Shaping a nanobody against a DUF7684 domain protein

The surface this nanobody covers runs from an acidic helical stretch, across a strand, to loops that offer nonpolar side chains and a lysine. It belongs to the target, a DUF7684 domain-containing protein from Pseudomonadota, which the starting binder meets mainly through its CDR2 and CDR3 loops. All structures here are modelled, so every effect on binding is a prediction rather than a measurement.

Target sequence: MRYAHICLLNVFMKIEYLNIKPNAENLSVLSSEPFRAIVVVEEPVSPEWRHNLSRSLVKAGCLYMMAWGIEASSWDDSVDHANLEAFSYGDIPKEKCVMTTWHDNEPLEAVFTYSKRLAHHPVLDLEKTVIVHIASTSKESDYLSMYIDI

Starting nanobody: QVQLVESGGSLVQPGGSLRLSCAASGRISSSNAMGWFRQAPGKEREFVAAIRGSGRLTNYADSAKGRFTLSRDNTKNTVYLQMNSLKPDDTAVYYCAASDGHSVFQYEEFYDYWGQGTQVTVSS

In silico complex, binder last:
């Protein structure tokens, strides 16, 4: 199958896609290993929902989050605060520090390139990347193809 | 590449004040996290303070809290460390550091660029 073949081609850098509808209820992000998240925001969401998803990403093992789209700097802030909150705003162990960036005024392809080439965690090798796409319509095929072809 | 140039290190008396500057040039933006570490003779380099790229979140080491203030001039890509109530224990070489990312952490491994340092000496 083409989807399964795409996953096998990324054995050194796994790429996954998750579409989440804006303000969807009962969020749960699960991962069996630490990962990079590319949060692609195509529609506005409430601040409370953004905070909840940010907490879910950190709890699931996100260690590098790159935000692009609507209010990208606010997503960067929300994930950074979720990381601090998980440790009661005390010291965060090195292996639990979540790197964050936000990307204005550049195309999504540039963020994918950043993720693939530059988004290194200084303590852990991150082999898995998840495109977290916040939109009413899925773009899984397009986004996975774009990431792989870069 | 990013270059960091520190300035303002000096000899001061205990209780005195000093302001350090770090000018960043090259491929860096106001979004990148910047901060200060210090190394006293015979000790490991330790975190002092860092400011998030947007300037909305600042992290201070316990030894700096209440005495040091970190600020950023986004138009000049320059960070300033205002140090008040200086003590002999503050004597160290102060290094400016910057990260490709926006997050501020106390661990030097998270900073990609380093200046050459500026000496601060607090002597009684």
């Amino acid at each position: 199958m083409r989807y399964a073949h795409i996953c096998l081609l990324n054995v050194f850098m796994k790429i996954e896609y998750l579409n989440i509808k804006p303000n969807a209820e009962n969020l749960s992000v699960l991962s069996s290993e630490p990962f990079r998240a590319i949060v692609v925001v195509e529609e506005p969401v409430s601040p409370e929902w953004r905070h909840n998803l940010s907490r879910s990403l950190v709890k699931a093992g996100c260690l590098y989050m790159m935000a692009w789209g609507i209010e990208a700097s606010s997503w960067d802030d929300s994930v950074d605060h979720a990381n601090l909150e998980a440790f009661s705003y005390g010291d965060i162990p090195k292996e639990k520090c979540v790197m964050t960036t936000w990307h204005d005024n550049e195309p999504l392809e540039a963020v994918f390139t950043y993720s693939k080439r530059l988004a290194h965690h200084p303590v852990l090798d991150l082999e898995k990347t998840v495109i977290v796409h916040i939109a009413s319509t899925s773009k899984e095929s397009d986004y996975l193809s774009m990431y792989i072809d870069i | 590449q990013v270059q960091l140039v520190e300035s303002g290190g000096s000899l001061v008396q205990p209780g005195g004040s000093l302001r350090l500057s770090c000018a960043a040039s090259g491929r860096i933006s106001s979004s990148n996290a910047m901060g200060w570490f210090r190394q006293a003779p015979g000790k490991e380099r330790e975190f002092v303070a860092a400011i998030r790229g947007s300037g909305r979140l600042t992290n201070y080491a316990d030894s700096a809290k209440g005495r040091f203030t970190l600020s950023r001039d986004n138009t000049k890509n320059t960070v300033y460390l205002q140090m008040n109530s200086l003590k002999p224990d503050d004597t160290a070489v102060y290094y400016c550091a910057a990260s490709d990312g926006h997050s501020v952490f106390q661990y030097e491994e998270f900073y990609d660029y380093w200046g050459q340092g500026t000496q601060v000496t607090v002597s009684s």

Residues are numbered sequentially along each chain, not by an antibody scheme. Every replacement is in the binder, and each variant is built on and compared with the baseline, the best design so far.

1. What is the expected effect of F110P on binding? It is expected to diminish binding greatly. In CDR3, Phe110 rests against target Cys97, Met99, His121, Pro122 and Val123, whereas the proline variant cannot be placed reliably on the target. Proline removes the aromatic ring and restricts the backbone, and either could be responsible. Phe110 stays.

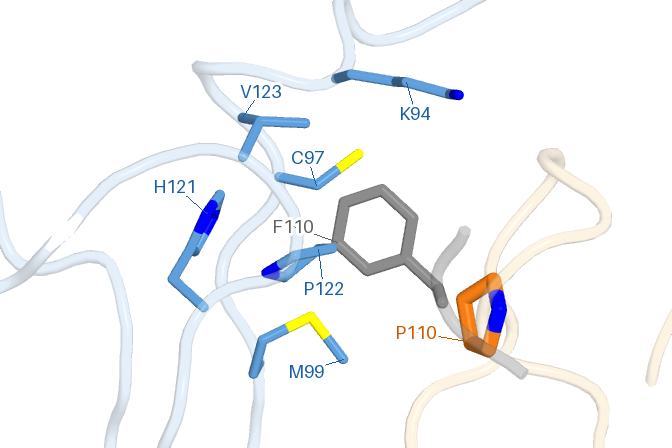
F110P is shown with the old side chain in gray, the new one in orange, and target residues including Cys97, Met99 and Pro122 in blue. Here and below, any dashes link polar atoms that lie close in one sampled model; the text goes by what most predictions agree on, which may be fewer bonds.

2. Were the binder to carry S103T and F105L, how would it fare? Likely worse than the baseline, so neither is kept. In CDR3, Ser103 hydrogen-bonds to the backbone and side chain of target Thr100, while threonine only grazes target Met99. Leu105 keeps phenylalanine's contact with target Cys97 but misses Val98. Either loss could matter.

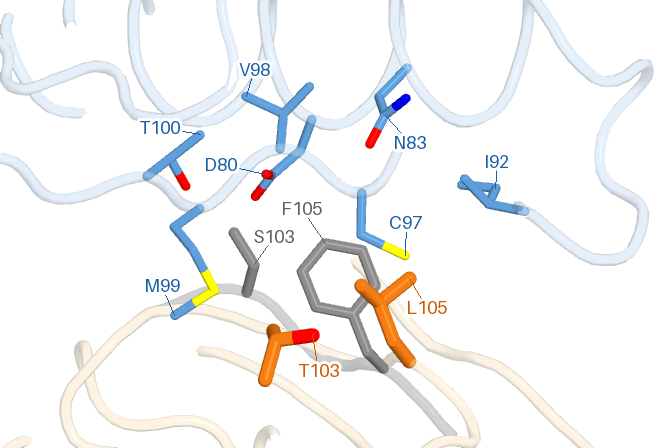
S103T and F105L are shown with target Cys97, Val98, Met99 and Thr100.

3. Is the variant with S31V and S103N predicted to bind more strongly? No, it appears comparable. Asn103 keeps the hydrogen bonds to target Thr100, adds others to Asp80 and the Val98 backbone, and touches Met99. However, CDR1 position 31 loses its faint contact with target Trp102, and binder His102 loses its bond to that residue's backbone. Gains and losses may cancel, and the baseline stands.

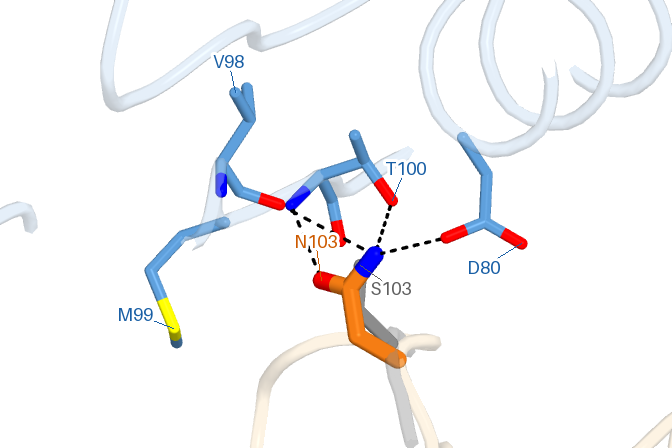
S103N is shown with target Asp80, Val98, Met99 and Thr100.

4. Do S54N and S103N weaken the modelled interaction? No, it tightens, and both are carried forward. Position 54 in CDR2 has no stable contact before or after. Asn103 preserves serine's bonds to target Thr100 and adds packing against Met99, while binder His102 loses bonds to the target backbone. These contacts do not clearly explain the gain.

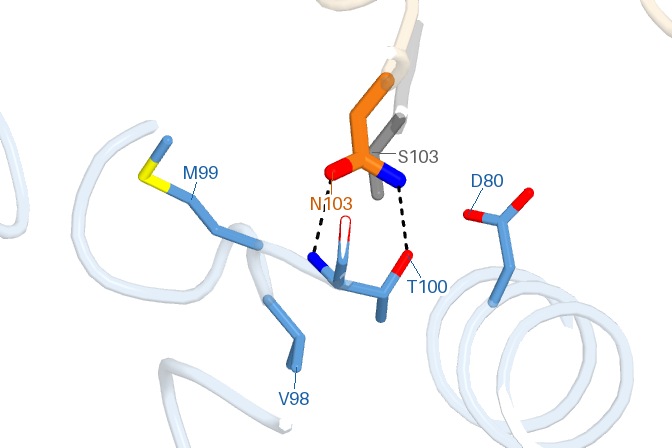
S103N appears beside target Asp80 and Val98 through Thr100.

5. Is this a worse binder after Y107F and E109D? Yes, it is predicted to bind far worse, and both CDR3 replacements are dropped. Phe107 retains tyrosine's packing but, lacking the hydroxyl, loses the hydrogen bond to the backbone of target Ile92. The shorter Asp109 keeps the salt bridge to target Lys94 but no longer lies against it. Both losses may contribute.

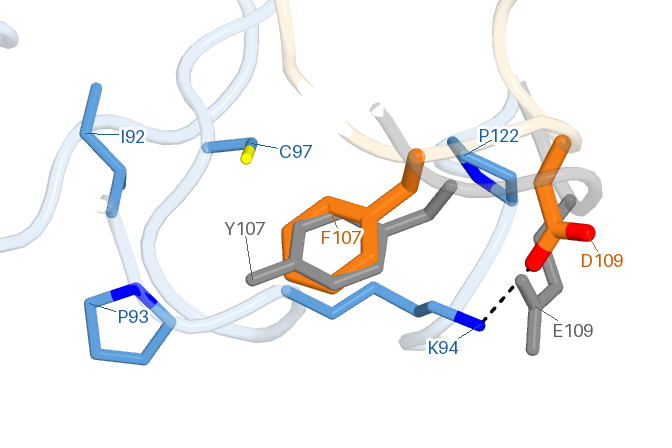
Y107F and E109D are shown with target Ile92, Pro93, Lys94 and Cys97.

6. What effect is R52K expected to have? It should enhance binding, and it joins the baseline. Like arginine, this CDR2 lysine forms salt bridges with target Asp76, Asp77 and Asp80, and it also meets Trp102. Binder Ser31 and Asn54 now rest on that tryptophan too, and Asn54 bonds to target Asp77. The slimmer cation may let its neighbours settle closer while still satisfying the acidic cluster.

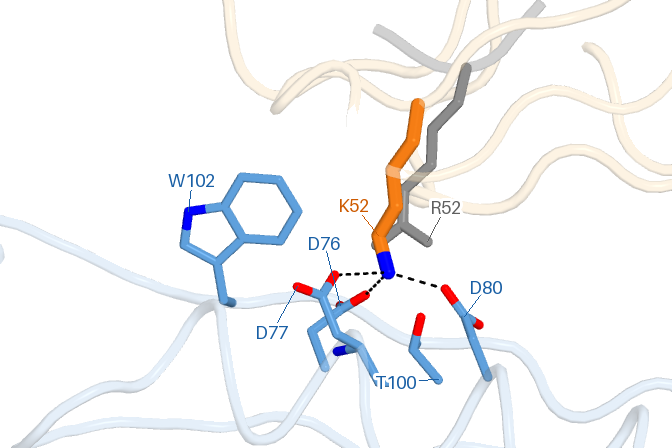
R52K is shown with target Asp76, Asp77, Asp80 and Trp102.

7. How would the binder fare with L57K and N103I? Likely worse than the baseline, which is retained. In CDR2, Lys57 trades leucine's packing against target Asp80 and Leu84 for salt bridges to Asp77 and Asp80. In the current baseline, Asn103 hydrogen-bonds to target Asp80, Val98 and Thr100, which isoleucine merely brushes. Losing that polar network plausibly outweighs the new charge pairing.

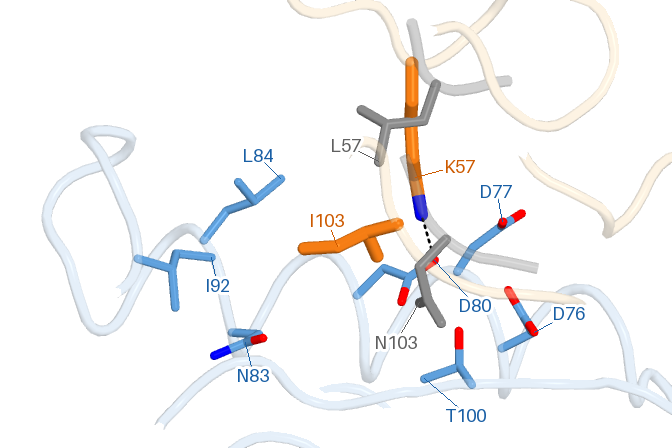
L57K and N103I are shown with target Asp77, Asp80, Leu84 and Thr100.

8. Are F105L and F110I predicted to strengthen binding? No, the variant appears to bind much more weakly and is set aside. Leu105 again misses target Val98. Ile110 holds only target Met99, giving up Cys97, His121 and Pro122. The smaller aliphatic side chains seem to cover this surface less well than the rings, though their separate costs are unknown.

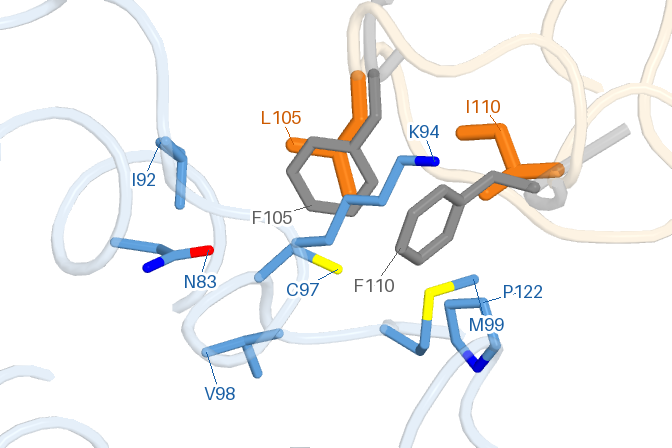
F105L and F110I are shown with target Cys97, Val98, Met99 and Pro122.

9. Do N103K and Y107N weaken the predicted interaction? Yes, severely, so neither is kept. Lys103 gains a salt bridge to target Asp80 but loses asparagine's bond to the Thr100 backbone and its packing against Met99 and Thr100. Asn107 scarcely reaches target Ile92 and lacks tyrosine's contacts with Lys94 and Cys97. The added charge apparently cannot make up for a looser CDR3 fit.

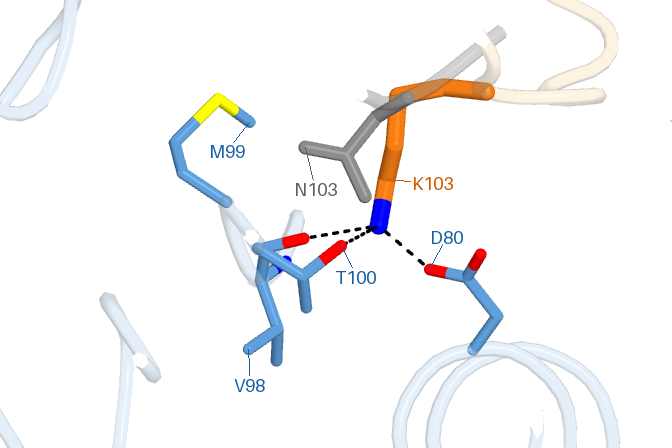
N103K is shown with target Asp80, Val98, Met99 and Thr100.

10. Does the binder do worse after R56Y and Y107W? Yes, its computed binding is far worse, and the baseline holds. In CDR2, Tyr56 exchanges arginine's salt bridge to target Asp77 for packing against Asp77 and His81, plus a hydrogen bond to the latter. Trp107 still bonds to the backbone of target Ile92 but leaves Cys97. The lost charge, the bulkier ring or both could be at fault.

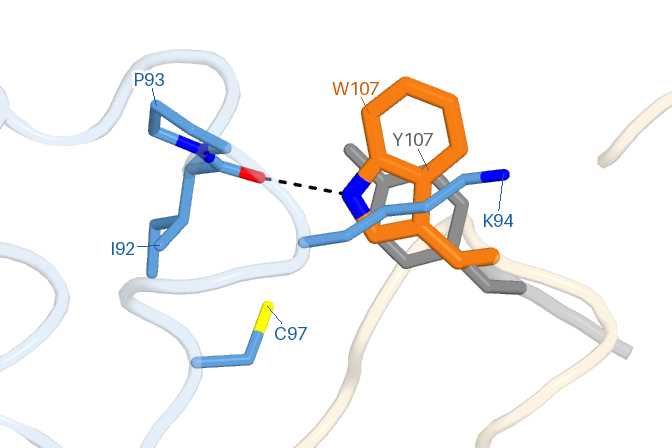
Y107W is shown with target Ile92, Pro93, Lys94 and Cys97.

11. What should K52Q and F105L do to binding? They are expected to diminish it sharply and are not adopted. Neutral Gln52 offers only a hydrogen bond to target Asp80, where lysine pairs with the whole acidic cluster. Leu105 once more lacks the contact with target Val98. Losing the charge probably matters, but this pair cannot isolate its effect.

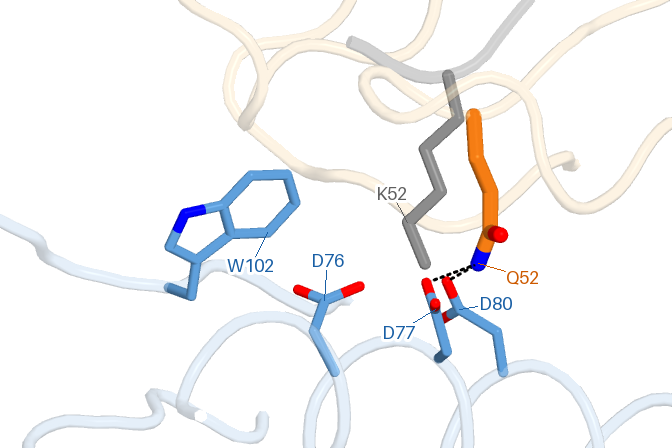
K52Q is shown with target Asp76, Asp77, Asp80 and Trp102.

12. Were the binder to carry K52Y alone, how would it compare? Likely far worse than the baseline. Tyrosine finds no lasting contact, so the salt bridges from this position to target Asp76, Asp77 and Asp80 vanish. Binder Asn54 also lets go of target Asp77 and Trp102. This suggests the site needs a cation, although ring bulk may add to the cost. Lys52 stays.

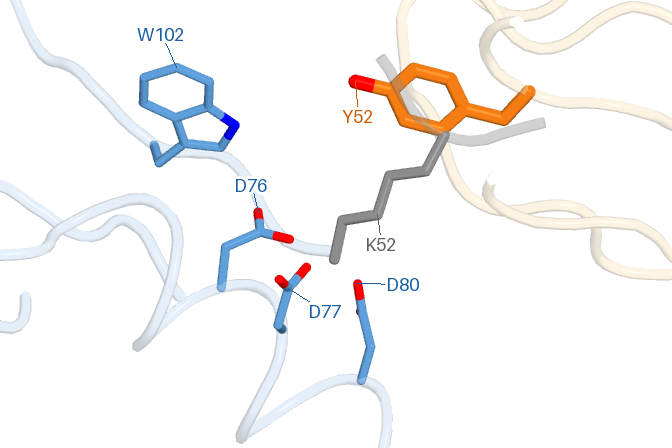
K52Y is shown with target Asp76, Asp77, Asp80 and Trp102.

13. Is the variant with L57R and G101A predicted to bind more strongly? Yes, it appears to, and it becomes the baseline. Arg57 keeps leucine's contact with target Leu84, though not with Asp80. In CDR3, Ala101 sets a methyl group against target Met99, which glycine hardly reaches, and the backbone of binder Asp100 gains a bond to target Tyr114. Alanine may fill a gap or steady the loop, but the credit belongs to the pair.

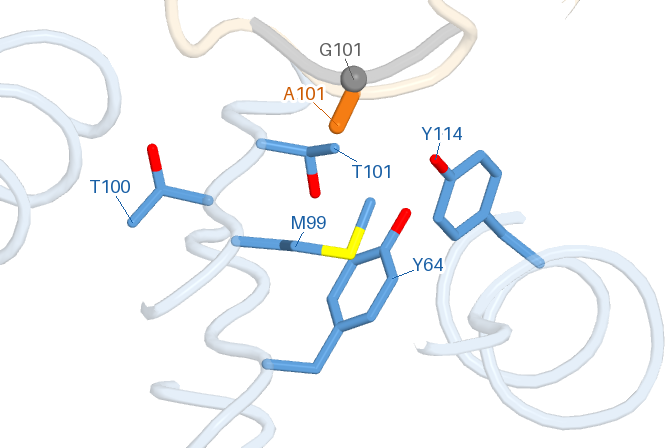
G101A is shown with target Tyr64, Met99, Thr100, Thr101 and Tyr114.

14. Do A33G and D100L weaken the modelled interaction? No, it tightens, and both are kept. Position 33 in CDR1 makes no stable contact either way. Leu100 retains the backbone bond to target Tyr114 and adds packing against Leu118, a nonpolar neighbour that probably suits leucine better than aspartate. Binder Arg57 also gains a salt bridge to target Asp80. An indirect contribution from glycine remains possible.

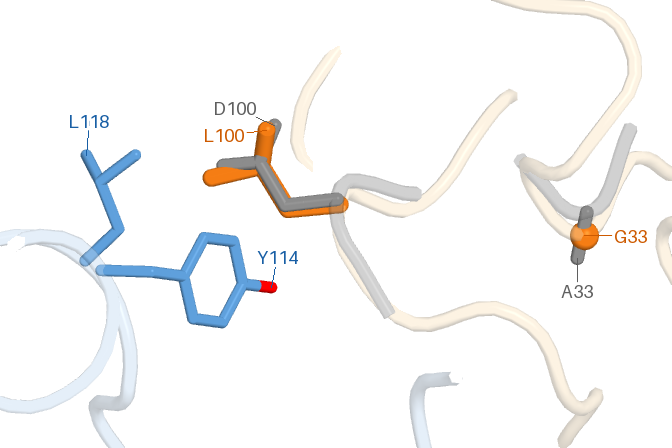
D100L and A33G are shown with target Tyr114 and Leu118.

15. Is this a worse binder after N54T and F110E? No, it is predicted to bind about the same, and the baseline is unchanged. Thr54 stays against target Trp102 but loses hydrogen bonds to Ser73 and Asp77. Glu110 keeps target Met99 and Pro122 while giving up Lys94, Cys97 and His121. New packing by binder Arg56, Phe105 and Glu109 may compensate.

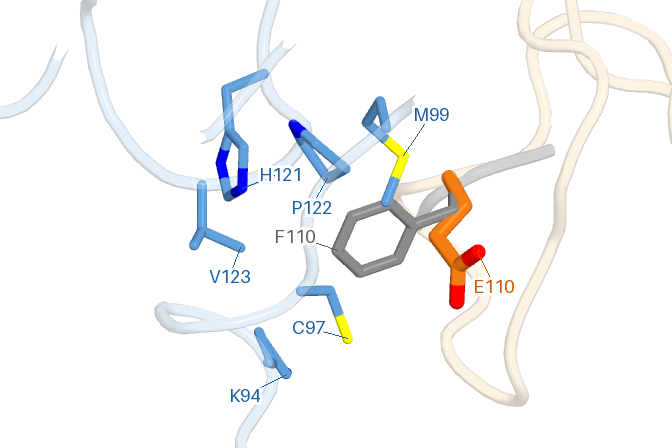
F110E is shown with target Lys94, Cys97, Met99, His121 and Pro122.

The best design overall is variant 14, which carries A33G, R52K, S54N, L57R, D100L, G101A and S103N. It is predicted to bind far better than the starting nanobody, with a confidently modelled interface.

Final sequence: QVQLVESGGSLVQPGGSLRLSCAASGRISSSNGMGWFRQAPGKEREFVAAIKGNGRRTNYADSAKGRFTLSRDNTKNTVYLQMNSLKPDDTAVYYCAASLAHNVFQYEEFYDYWGQGTQVTVSS

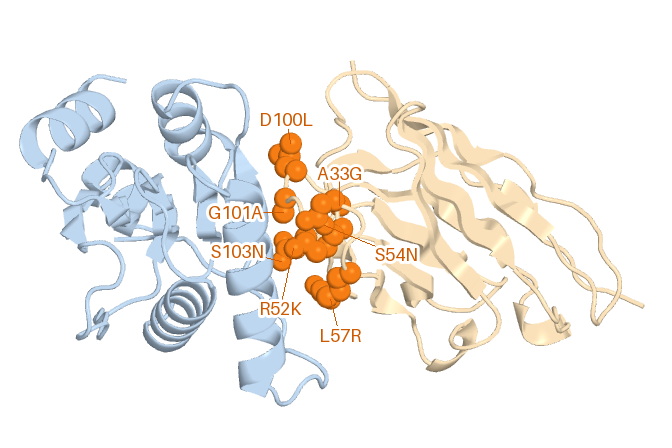
The whole final complex is shown with the target in pale blue, the binder in pale orange, and side chains that differ from the start as orange spheres.

What does this target want from a binder? The predictions favor positive charge in CDR2 facing target Asp76, Asp77 and Asp80. Lysine does best of the residues tried at binder position 52, accompanied by Arg56 and Arg57. In CDR3, they favor a small hydrogen-bonding residue, asparagine or serine, at 103 beside target Thr100. They also favor binder Phe105 against target Cys97, and binder Tyr107, which combines packing with a bond to the target backbone. Nonpolar Leu100 and Ala101 in the binder appear to suit target Leu118 and Met99. All these CDR3 preferences rest on paired replacements.

The changes to avoid, as modelled, are removing the charge at binder position 52 and putting proline at 110. Variants with threonine, isoleucine or lysine at 103, leucine at 105, or any tested substitute for Tyr107 also fare worse. Phenylalanine gives the broadest contact at 110, yet a variant with glutamate there holds level, so a ring seems useful at that position without being essential.